# Reading an acidic strand: a small helical binder on a protease-family protein

Two neighboring glutamates, side by side on one strand, give this site its character. Around them lie more acidic side chains, a few greasy ones and some scattered positive charges, so a binder here has to satisfy several kinds of chemistry at once. The target is a retroviral-like aspartic protease family protein from a Verrucomicrobiota bacterium; the sequence shown may be only one domain of it.

Target sequence: MGTFNVGCLIKNAVDREKAVRIPKLMVDTGSEATWIPKRMLVQAAIKPEKRQAYQMANGQWLYRDVGYAVIRVGDLETIEEVVFAEPGDYSLLGAHTLEGLNLVVDSRSKRLIPGPVRQAQIAPRRMGDPGFVMPAREVQGKPGPAPVVAFPRRRKATKRNGNGSRH

The binder is a 64-residue minibinder built from three helices.

Starting binder: QAMSEEILRLVLKRARRVAEYSSDSSRKQRTFEFLEYIIERNPDMSEELRNEFISLIEYYKKNQ

Computed backbone of the complex, before any changes:
Amino acid sequence: MGTFNVGCLIKNAVDREKAVRIPKLMVDTGSEATWIPKRMLVQAAIKPEKRQAYQMANGQWLYRDVGYAVIRVGDLETIEEVVFAEPGDYSLLGAHTLEGLNLVVDSRSKRLIPGPVRQAQIAPRRMGDPGFVMPAREVQGKPGPAPVVAFPRRRKATKRNGNGSRH
Amino acid sequence: QAMSEEILRLVLKRARRVAEYSSDSSRKQRTFEFLEYIIERNPDMSEELRNEFISLIEYYKKNQ
Repeated sequence: MGTFNVGCLIKNAVDREKAVRIPKLMVDTGSEATWIPKRMLVQAAIKPEKRQAYQMANGQWLYRDVGYAVIRVGDLETIEEVVFAEPGDYSLLGAHTLEGLNLVVDSRSKRLIPGPVRQAQIAPRRMGDPGFVMPAREVQGKPGPAPVVAFPRRRKATKRNGNGSRH
Repeated sequence: QAMSEEILRLVLKRARRVAEYSSDSSRKQRTFEFLEYIIERNPDMSEELRNEFISLIEYYKKNQ
């Protein structure tokens, strides 16, 4: 199974007019976090809010800044933590952002397709929302480069927030 | 700089989706921390939105 890319729009969460388009972002469900080139996050005036540790496949630790951004894929938007990728890091659309967009990977067709309606998702009723039925929606993707060995993974958090005693 | 109501509702939508979809305790903890971060930095949000954030934060506290 190969990888594929999708295009997305990264928007500043405070000032929606500040945005950057990323035409090819590799979809990688092996990464929890979404990794965006630092220069693009800076272009959208997205600020780092904390640092996180990530472990590479070779066991080496990486430390990167993390901020928050609105991510749009097709007609869907979510707000998500984004990692400020350094030069040499891959740019990745990670599993947590796919969950936020309610998208799953269809690896046969190399596409993103709508998720929870067909998976008997837990309804959001306990927050006062009515039940809902969502139509299926496919998000177009393009084949990406071959995967490389070193896909960063976020280190599991303890009960404390990174960078201090905030919790 | 305060987030618009539109963006605050995206935060709520994200947090509800994690509550419905994810079984990952790390994901839930980070979502809880995110909700606390956002409510703290947006004191001027409407009473309706603030109540929705508080309710969801309480949900995450009980269901971690």

Nothing here was measured: structures and outcomes alike are computed predictions.

The two glutamates are the target's E80 and E81. In the starting model, the binder's R14 and R27 both form salt bridges with E80, while R30 pairs with E81. R27 also reaches E99 and H96. Beside this charged patch, L10 and V11 on helix 1 rest against the target's V70 and I79. Each round below changes the reference, meaning the best design so far, and asks what the change does.

## Helix 1 and helix 2 over the glutamates

Is the variant carrying L10A and R30K a weaker or stronger partner for the target? Weaker, it appears, so the reference stays as it is. In the reference, L10 on helix 1 covers V70, and R30 on helix 2 pairs with E81. The model of the variant is too uncertain to read new contacts from. Alanine offers much less greasy surface than leucine, which may matter beside V70, but the two mutations come together and neither can be blamed alone.

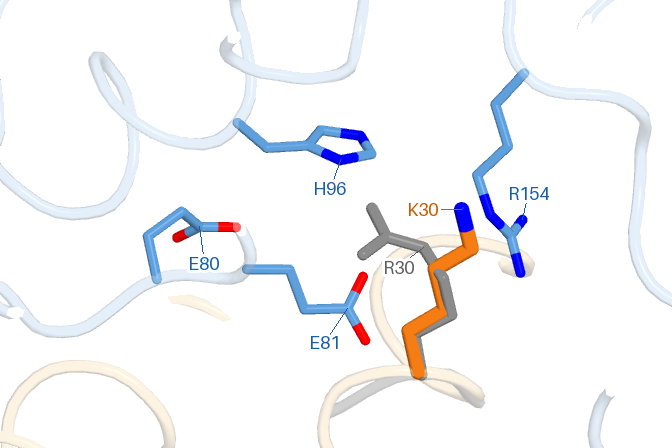
Close-up of R30K laid onto the earlier design's pose, with the old side chain gray, the new one orange, and target residues E80, E81, H96 and R154 blue. In every panel, a dashed line is a polar contact in that particular model; the text goes by what most predictions agree on, which may be fewer bonds.

## Position 59 on helix 3

True or false: relative to the reference, Y59W would favor binding to the target. False; binding is predicted to be unaffected, and the mutation is not kept. Y59 has no steady contact with the target. W59 does rest against G131 in a shifted pose, yet this extra contact brings no predicted gain, perhaps because it lies outside the main contact area.

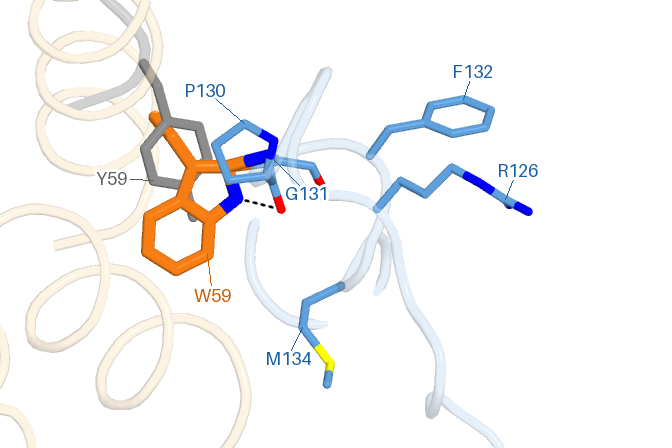
Close-up of Y59W with target residues R126, P130, G131, F132 and M134.

If the reference instead acquires Y59F, which direction would binding move? Probably nowhere; the prediction stays flat and the tyrosine remains. F59 makes only a light contact with M127. Removing the hydroxyl costs nothing visible, which fits a side chain that had no steady partner to begin with.

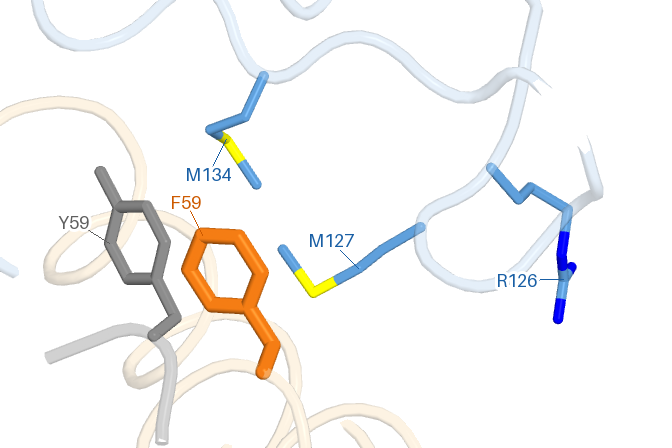
Close-up of Y59F with target residues R126, M127 and M134.

## Along helix 1

What happens to binding of the target when the binder carries R14N? Binding probably improves, and N14 enters the reference. The arginine's salt bridge with E80 disappears, leaving light contacts with T78, I79, E80 and G100. Counting contacts would not predict a gain. A shorter, uncharged side chain may simply fit this crowded stretch more easily, but that is an inference.

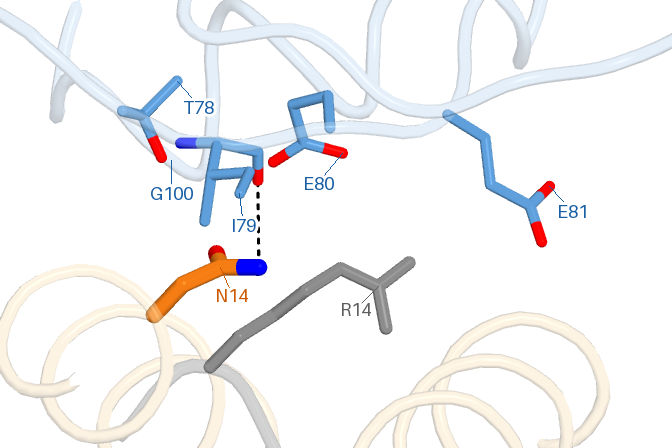
Close-up of R14N with target residues T78, I79, E80, E81 and G100.

What does L10Q do to affinity for the target? It is predicted to lower it, so L10 stays. In the current pose the leucine lies against E77; glutamine only grazes the same residue. The likely reason is polarity: glutamine is a poorer greasy surface than leucine.

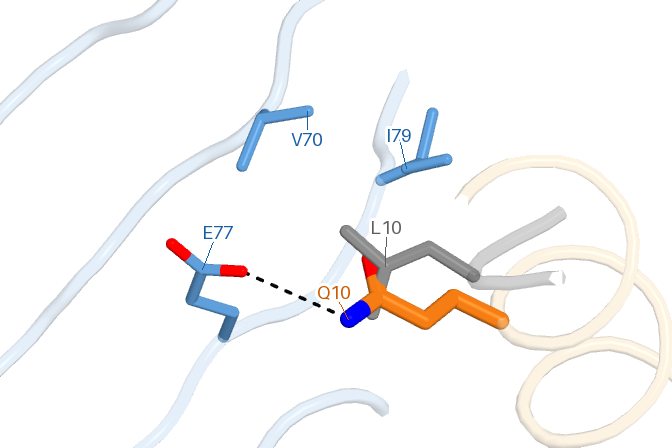
Close-up of L10Q with target residues V70, E77 and I79.

Is the R17N variant a weaker or stronger partner? Stronger, it appears, and the reference now carries N17 as well as N14. R17, one helical turn or so from position 14, had hydrogen bonds to N102 and to the backbone of E99. N17 gives these up and only brushes R118. The listed contacts do not explain the improvement.

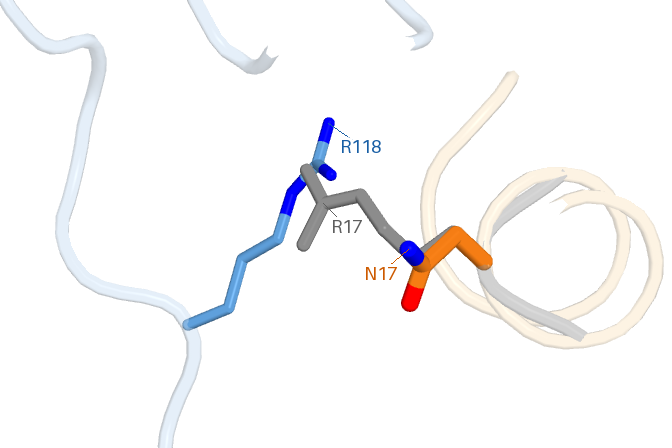
Close-up of R17N, the old binder laid onto the new pose, with target residue R118.

True or false: I7K would favor binding relative to the reference. False; it is predicted to disfavor it, and I7 is retained. The isoleucine, near the start of helix 1, covers A13 and R16. K7 instead leans on V70 and sits close to the target's K11, another positive charge. That repulsion is a plausible cost. The shifted pose also loses N14's hydrogen bond to E80 and R41's salt bridge with E49.

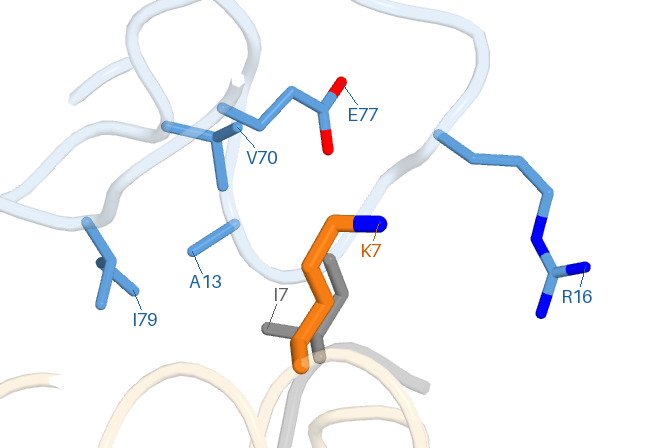
Close-up of I7K with target residues A13, R16, V70, E77 and I79.

## The N-terminal loop and the outer charges

Suppose the reference acquires M3F, I39L and N51Q together. Which direction would binding move? Downward, most likely, and none of the three is kept. F3, in the loop before helix 1, touches V14 as well as the A13 that M3 already covered. Residues 39 and 51 make no steady contact before or after. E20 gains contacts with Q121 and I122, while Y37 loses its packing against E49. These changes do not account for the predicted loss, and the trio cannot be separated.

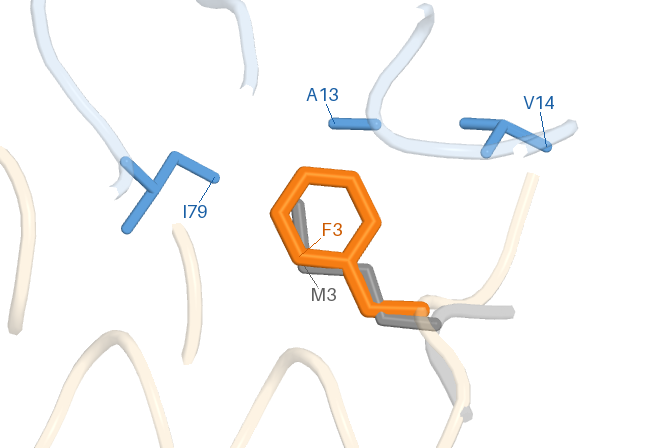
Close-up of M3F, the old binder laid onto the new pose, with target residues A13, V14 and I79.

What happens when the binder carries N17D, D24E and R30S? Binding probably stays level, and the reference is unchanged. D17 gains a salt bridge with R118. E24 keeps what D24 had: a hydrogen bond to H96 and an uneasy closeness to E32, also negative. S30 gives up R30's salt bridge with E81 and its hydrogen bond to Q52, but also its closeness to the positive K50 and R154. Gains and losses may roughly cancel.

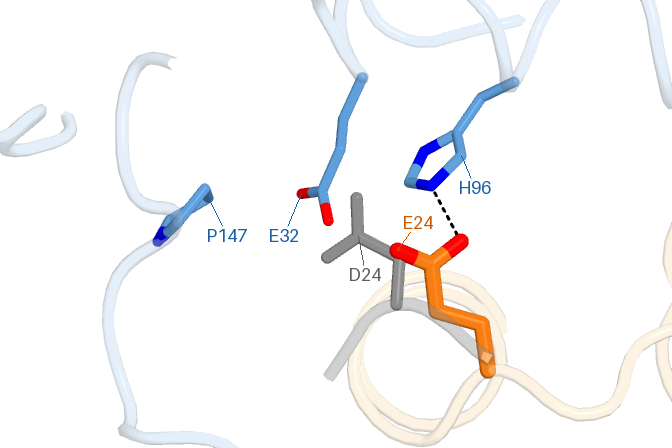
Close-up of D24E with target residues E32, H96 and P147.

## R27 between E80, H96 and E99

What do I7M, R27L and R41K together do to affinity? They are predicted to lower it, and by a wide margin; the reference keeps all three original residues. R27 on helix 2 bridges E80 and E99 and hydrogen-bonds to the backbone of H96. L27 can only lie against H96 and E99. M7 touches its neighbors lightly, and K41 loses the salt bridge R41 had with E49. An uncharged side chain cannot replace R27's charge pairing, a likely part of the damage, though the other two mutations may contribute.

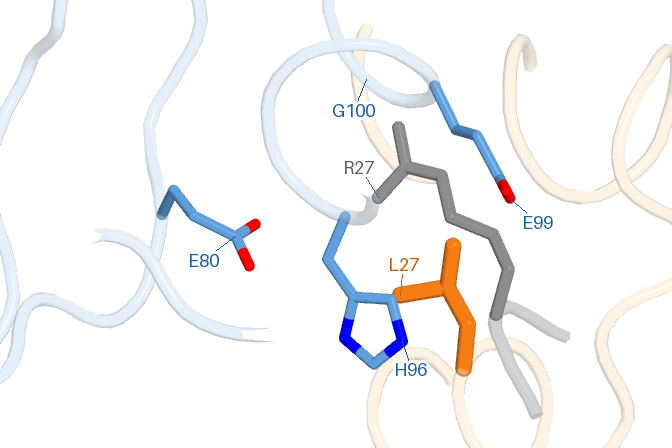
Close-up of R27L with target residues E80, H96, E99 and G100.

Is the variant with E20M, Y21F and R27D weaker or stronger? Far weaker, it appears, and the reference again holds. Before the change, Y21 covers R118, R27 makes the contacts just described, and E20 has no steady partner. The variant's pose is too uncertain to interpret. Still, D27 would place a negative charge where the target offers E80 and E99, so repulsion is a reasonable suspicion, not an isolated cause.

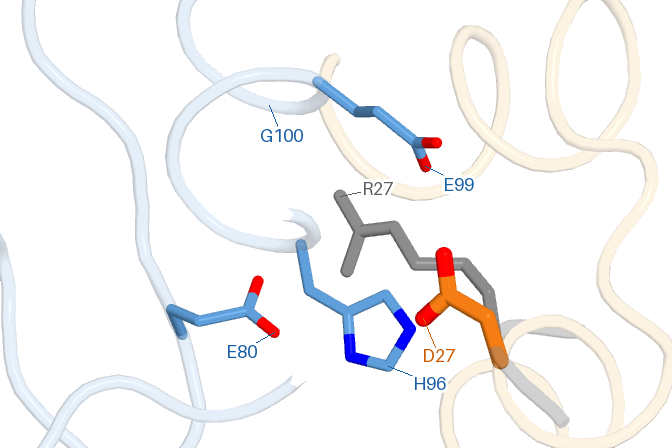
Close-up of R27D with target residues E80, H96, E99 and G100.

## The greasy strip and its edges

True or false: L10W would favor binding. False; it is predicted to disfavor it, and leucine remains. L10 now covers V70, T78 and I79. W10 touches these and adds E77, D129 and P130, but the pose shifts and N14 loses its hydrogen bond to E80. Tryptophan may be too bulky here, so that more contact comes with a poorer overall fit.

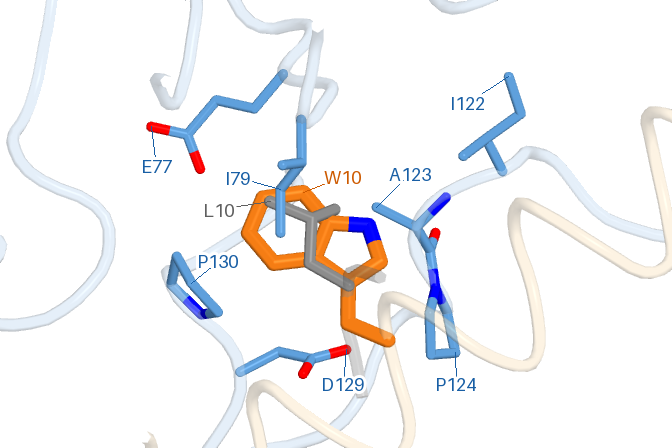
Close-up of L10W with target residues E77, I79, I122, A123, P124, D129 and P130.

If the reference acquires S4P, E52Q and Y59W, which way would binding move? Upward, most likely, and all three join the reference. P4 rests against V14, where S4 had only grazed R16. I7 gains contact with V70, while M3 lets go of A13. Residues 52 and 59 have no steady contact before or after. Proline's greasy surface suits V14, which may help, but the gain belongs to the set.

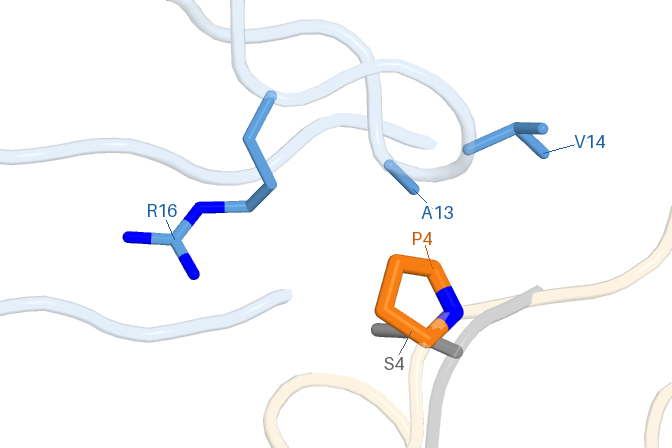
Close-up of S4P with target residues A13, V14 and R16.

What happens when the binder carries N14D, S26T and E33F? Binding probably deteriorates badly, and the mutations are dropped. N14 hydrogen-bonds to T78 and E80. D14 keeps T78 and adds the backbone of I79, but loses E80. A negative charge near that glutamate is a likely handicap. T26 still only skims E32, and position 33 has no steady contact either way, though neither mutation can be cleared of blame.

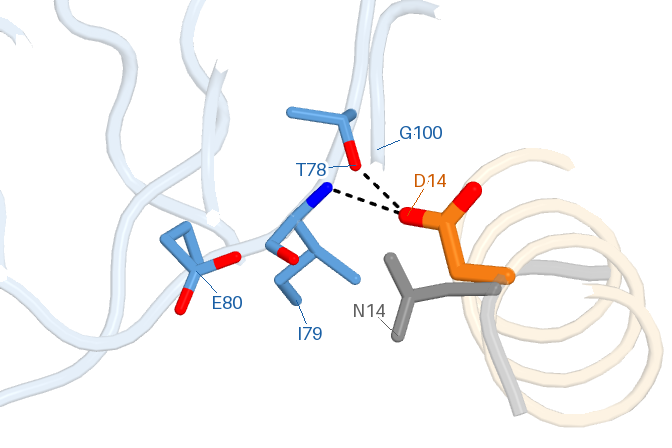
Close-up of N14D with target residues T78, I79, E80 and G100.

What do E6N, L10I and S22T do to affinity? They are predicted to lower it sharply, so none is carried forward. E6 on helix 1 has a salt bridge with R16; the uncharged N6 only comes near E77. L10 spans V70, E77, T78 and I79, whereas I10 keeps just T78. T22 loses S22's faint contact with E99. Losing the charge pair and much of the greasy coverage could both hurt, but their shares are unknown.

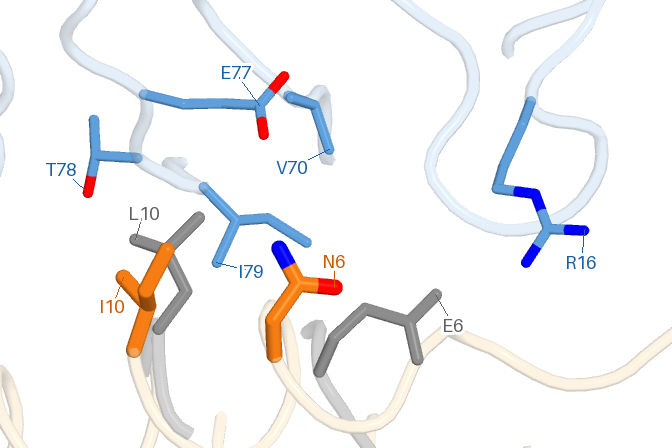
Close-up of L10I and E6N with target residues R16, V70, E77, T78 and I79.

Is the variant with L10Q and A19D weaker or stronger? Weaker, it appears, and the reference stands. Q10 grazes E77 and I79 where leucine covered four residues. Position 19 touches nothing steadily before or after. The result matches the earlier round in which L10Q was tried alone, again suggesting that a polar side chain serves poorly here.

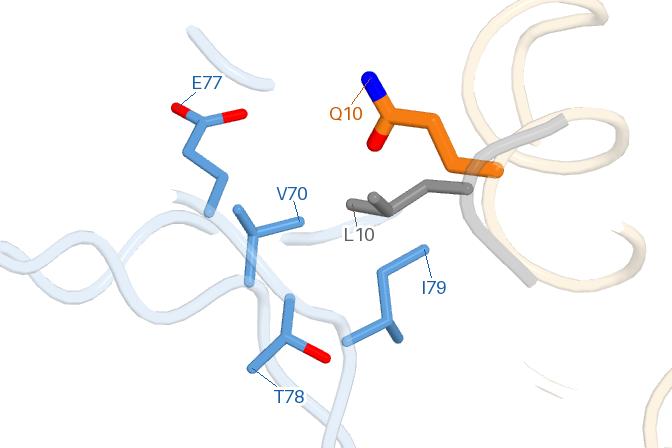
Close-up of L10Q with target residues V70, E77, T78 and I79.

## The R118 edge and the E49 edge

True or false: Y21E would favor binding. False; it is predicted to disfavor it, and Y21 stays. The tyrosine, toward the end of helix 1, covers R118 and hydrogen-bonds to the backbone of Q119. E21 gains a salt bridge with R118 but loses the Q119 bond. Elsewhere, N14 loses E80 and Y37 loses Y68. The new charge pair apparently does not repay those losses.

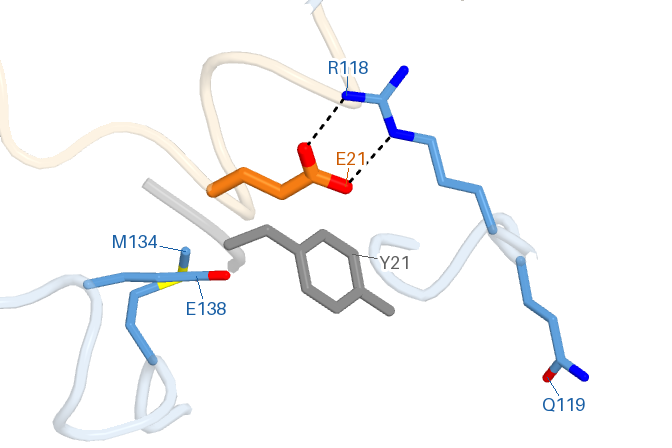
Close-up of Y21E with target residues R118, Q119, M134 and E138.

If the reference acquires I7S and Y37R, which direction would binding move? Upward, most likely, and both are adopted. S7 swaps isoleucine's contacts with R16 and V70 for hydrogen bonds to R16 and to the backbone of A13. On helix 2, Y37 had a hydrogen bond to E49 and packing against Y68; R37 has a salt bridge with E49. Positive against negative suits that spot, and a small polar residue can suit position 7, but the two effects are not separated.

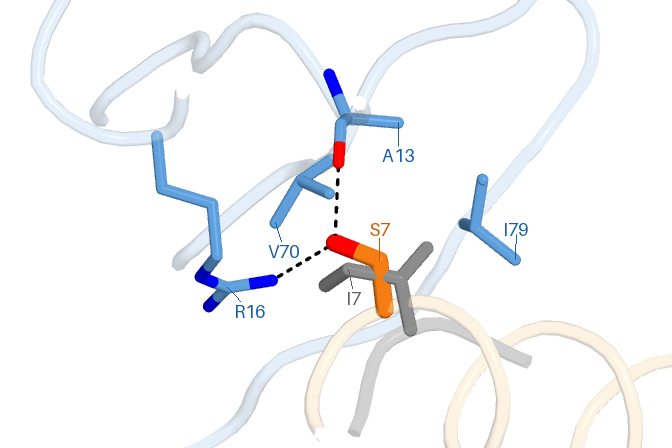
Close-up of I7S with target residues A13, R16, V70 and I79.

## The finished interface

This last variant is the overall best, predicted to bind far better than the start. It carries S4P, I7S, R14N, R17N, Y37R, E52Q and Y59W.

Final binder: QAMPEESLRLVLKNARNVAEYSSDSSRKQRTFEFLERIIERNPDMSEELRNQFISLIEWYKKNQ

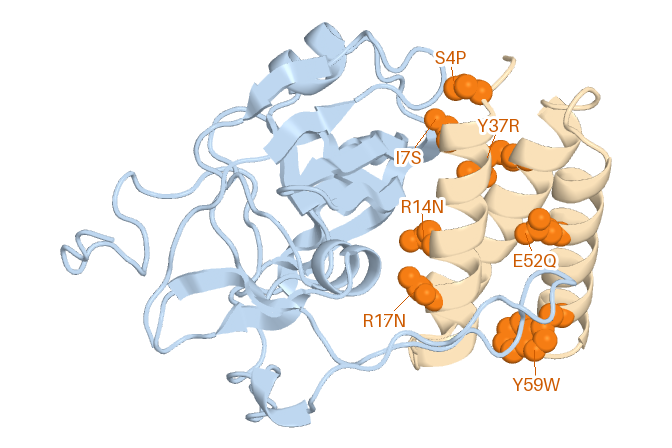
The whole final complex, with the target pale blue, the binder pale orange, and the side chains that differ from the start shown as orange spheres.

## What this target wants from a binder

The predictions favor leucine at position 10, over V70, E77, T78 and I79. Glutamine fails there even alone, as does the larger tryptophan; alanine and isoleucine also fare worse, though in company. They favor keeping R27 among E80, H96 and E99, since both sets that replace it fall far behind. Y21 is worth keeping at R118 and Q119.

Positive charge helps most where it has a clear acidic partner, as R37 and R41 have in E49. More of it is not always better: asparagine is predicted to beat arginine at positions 14 and 17, and lysine at position 7 looks unfavorable near K11 and R16. Serine at 7 and proline at 4 belong to winning sets, so their individual value remains likely but unproven. E6, facing R16, seems worth preserving on similarly shared evidence. Above all, avoid negative charge facing E80 and E99, and do not judge a mutation by its number of contacts alone.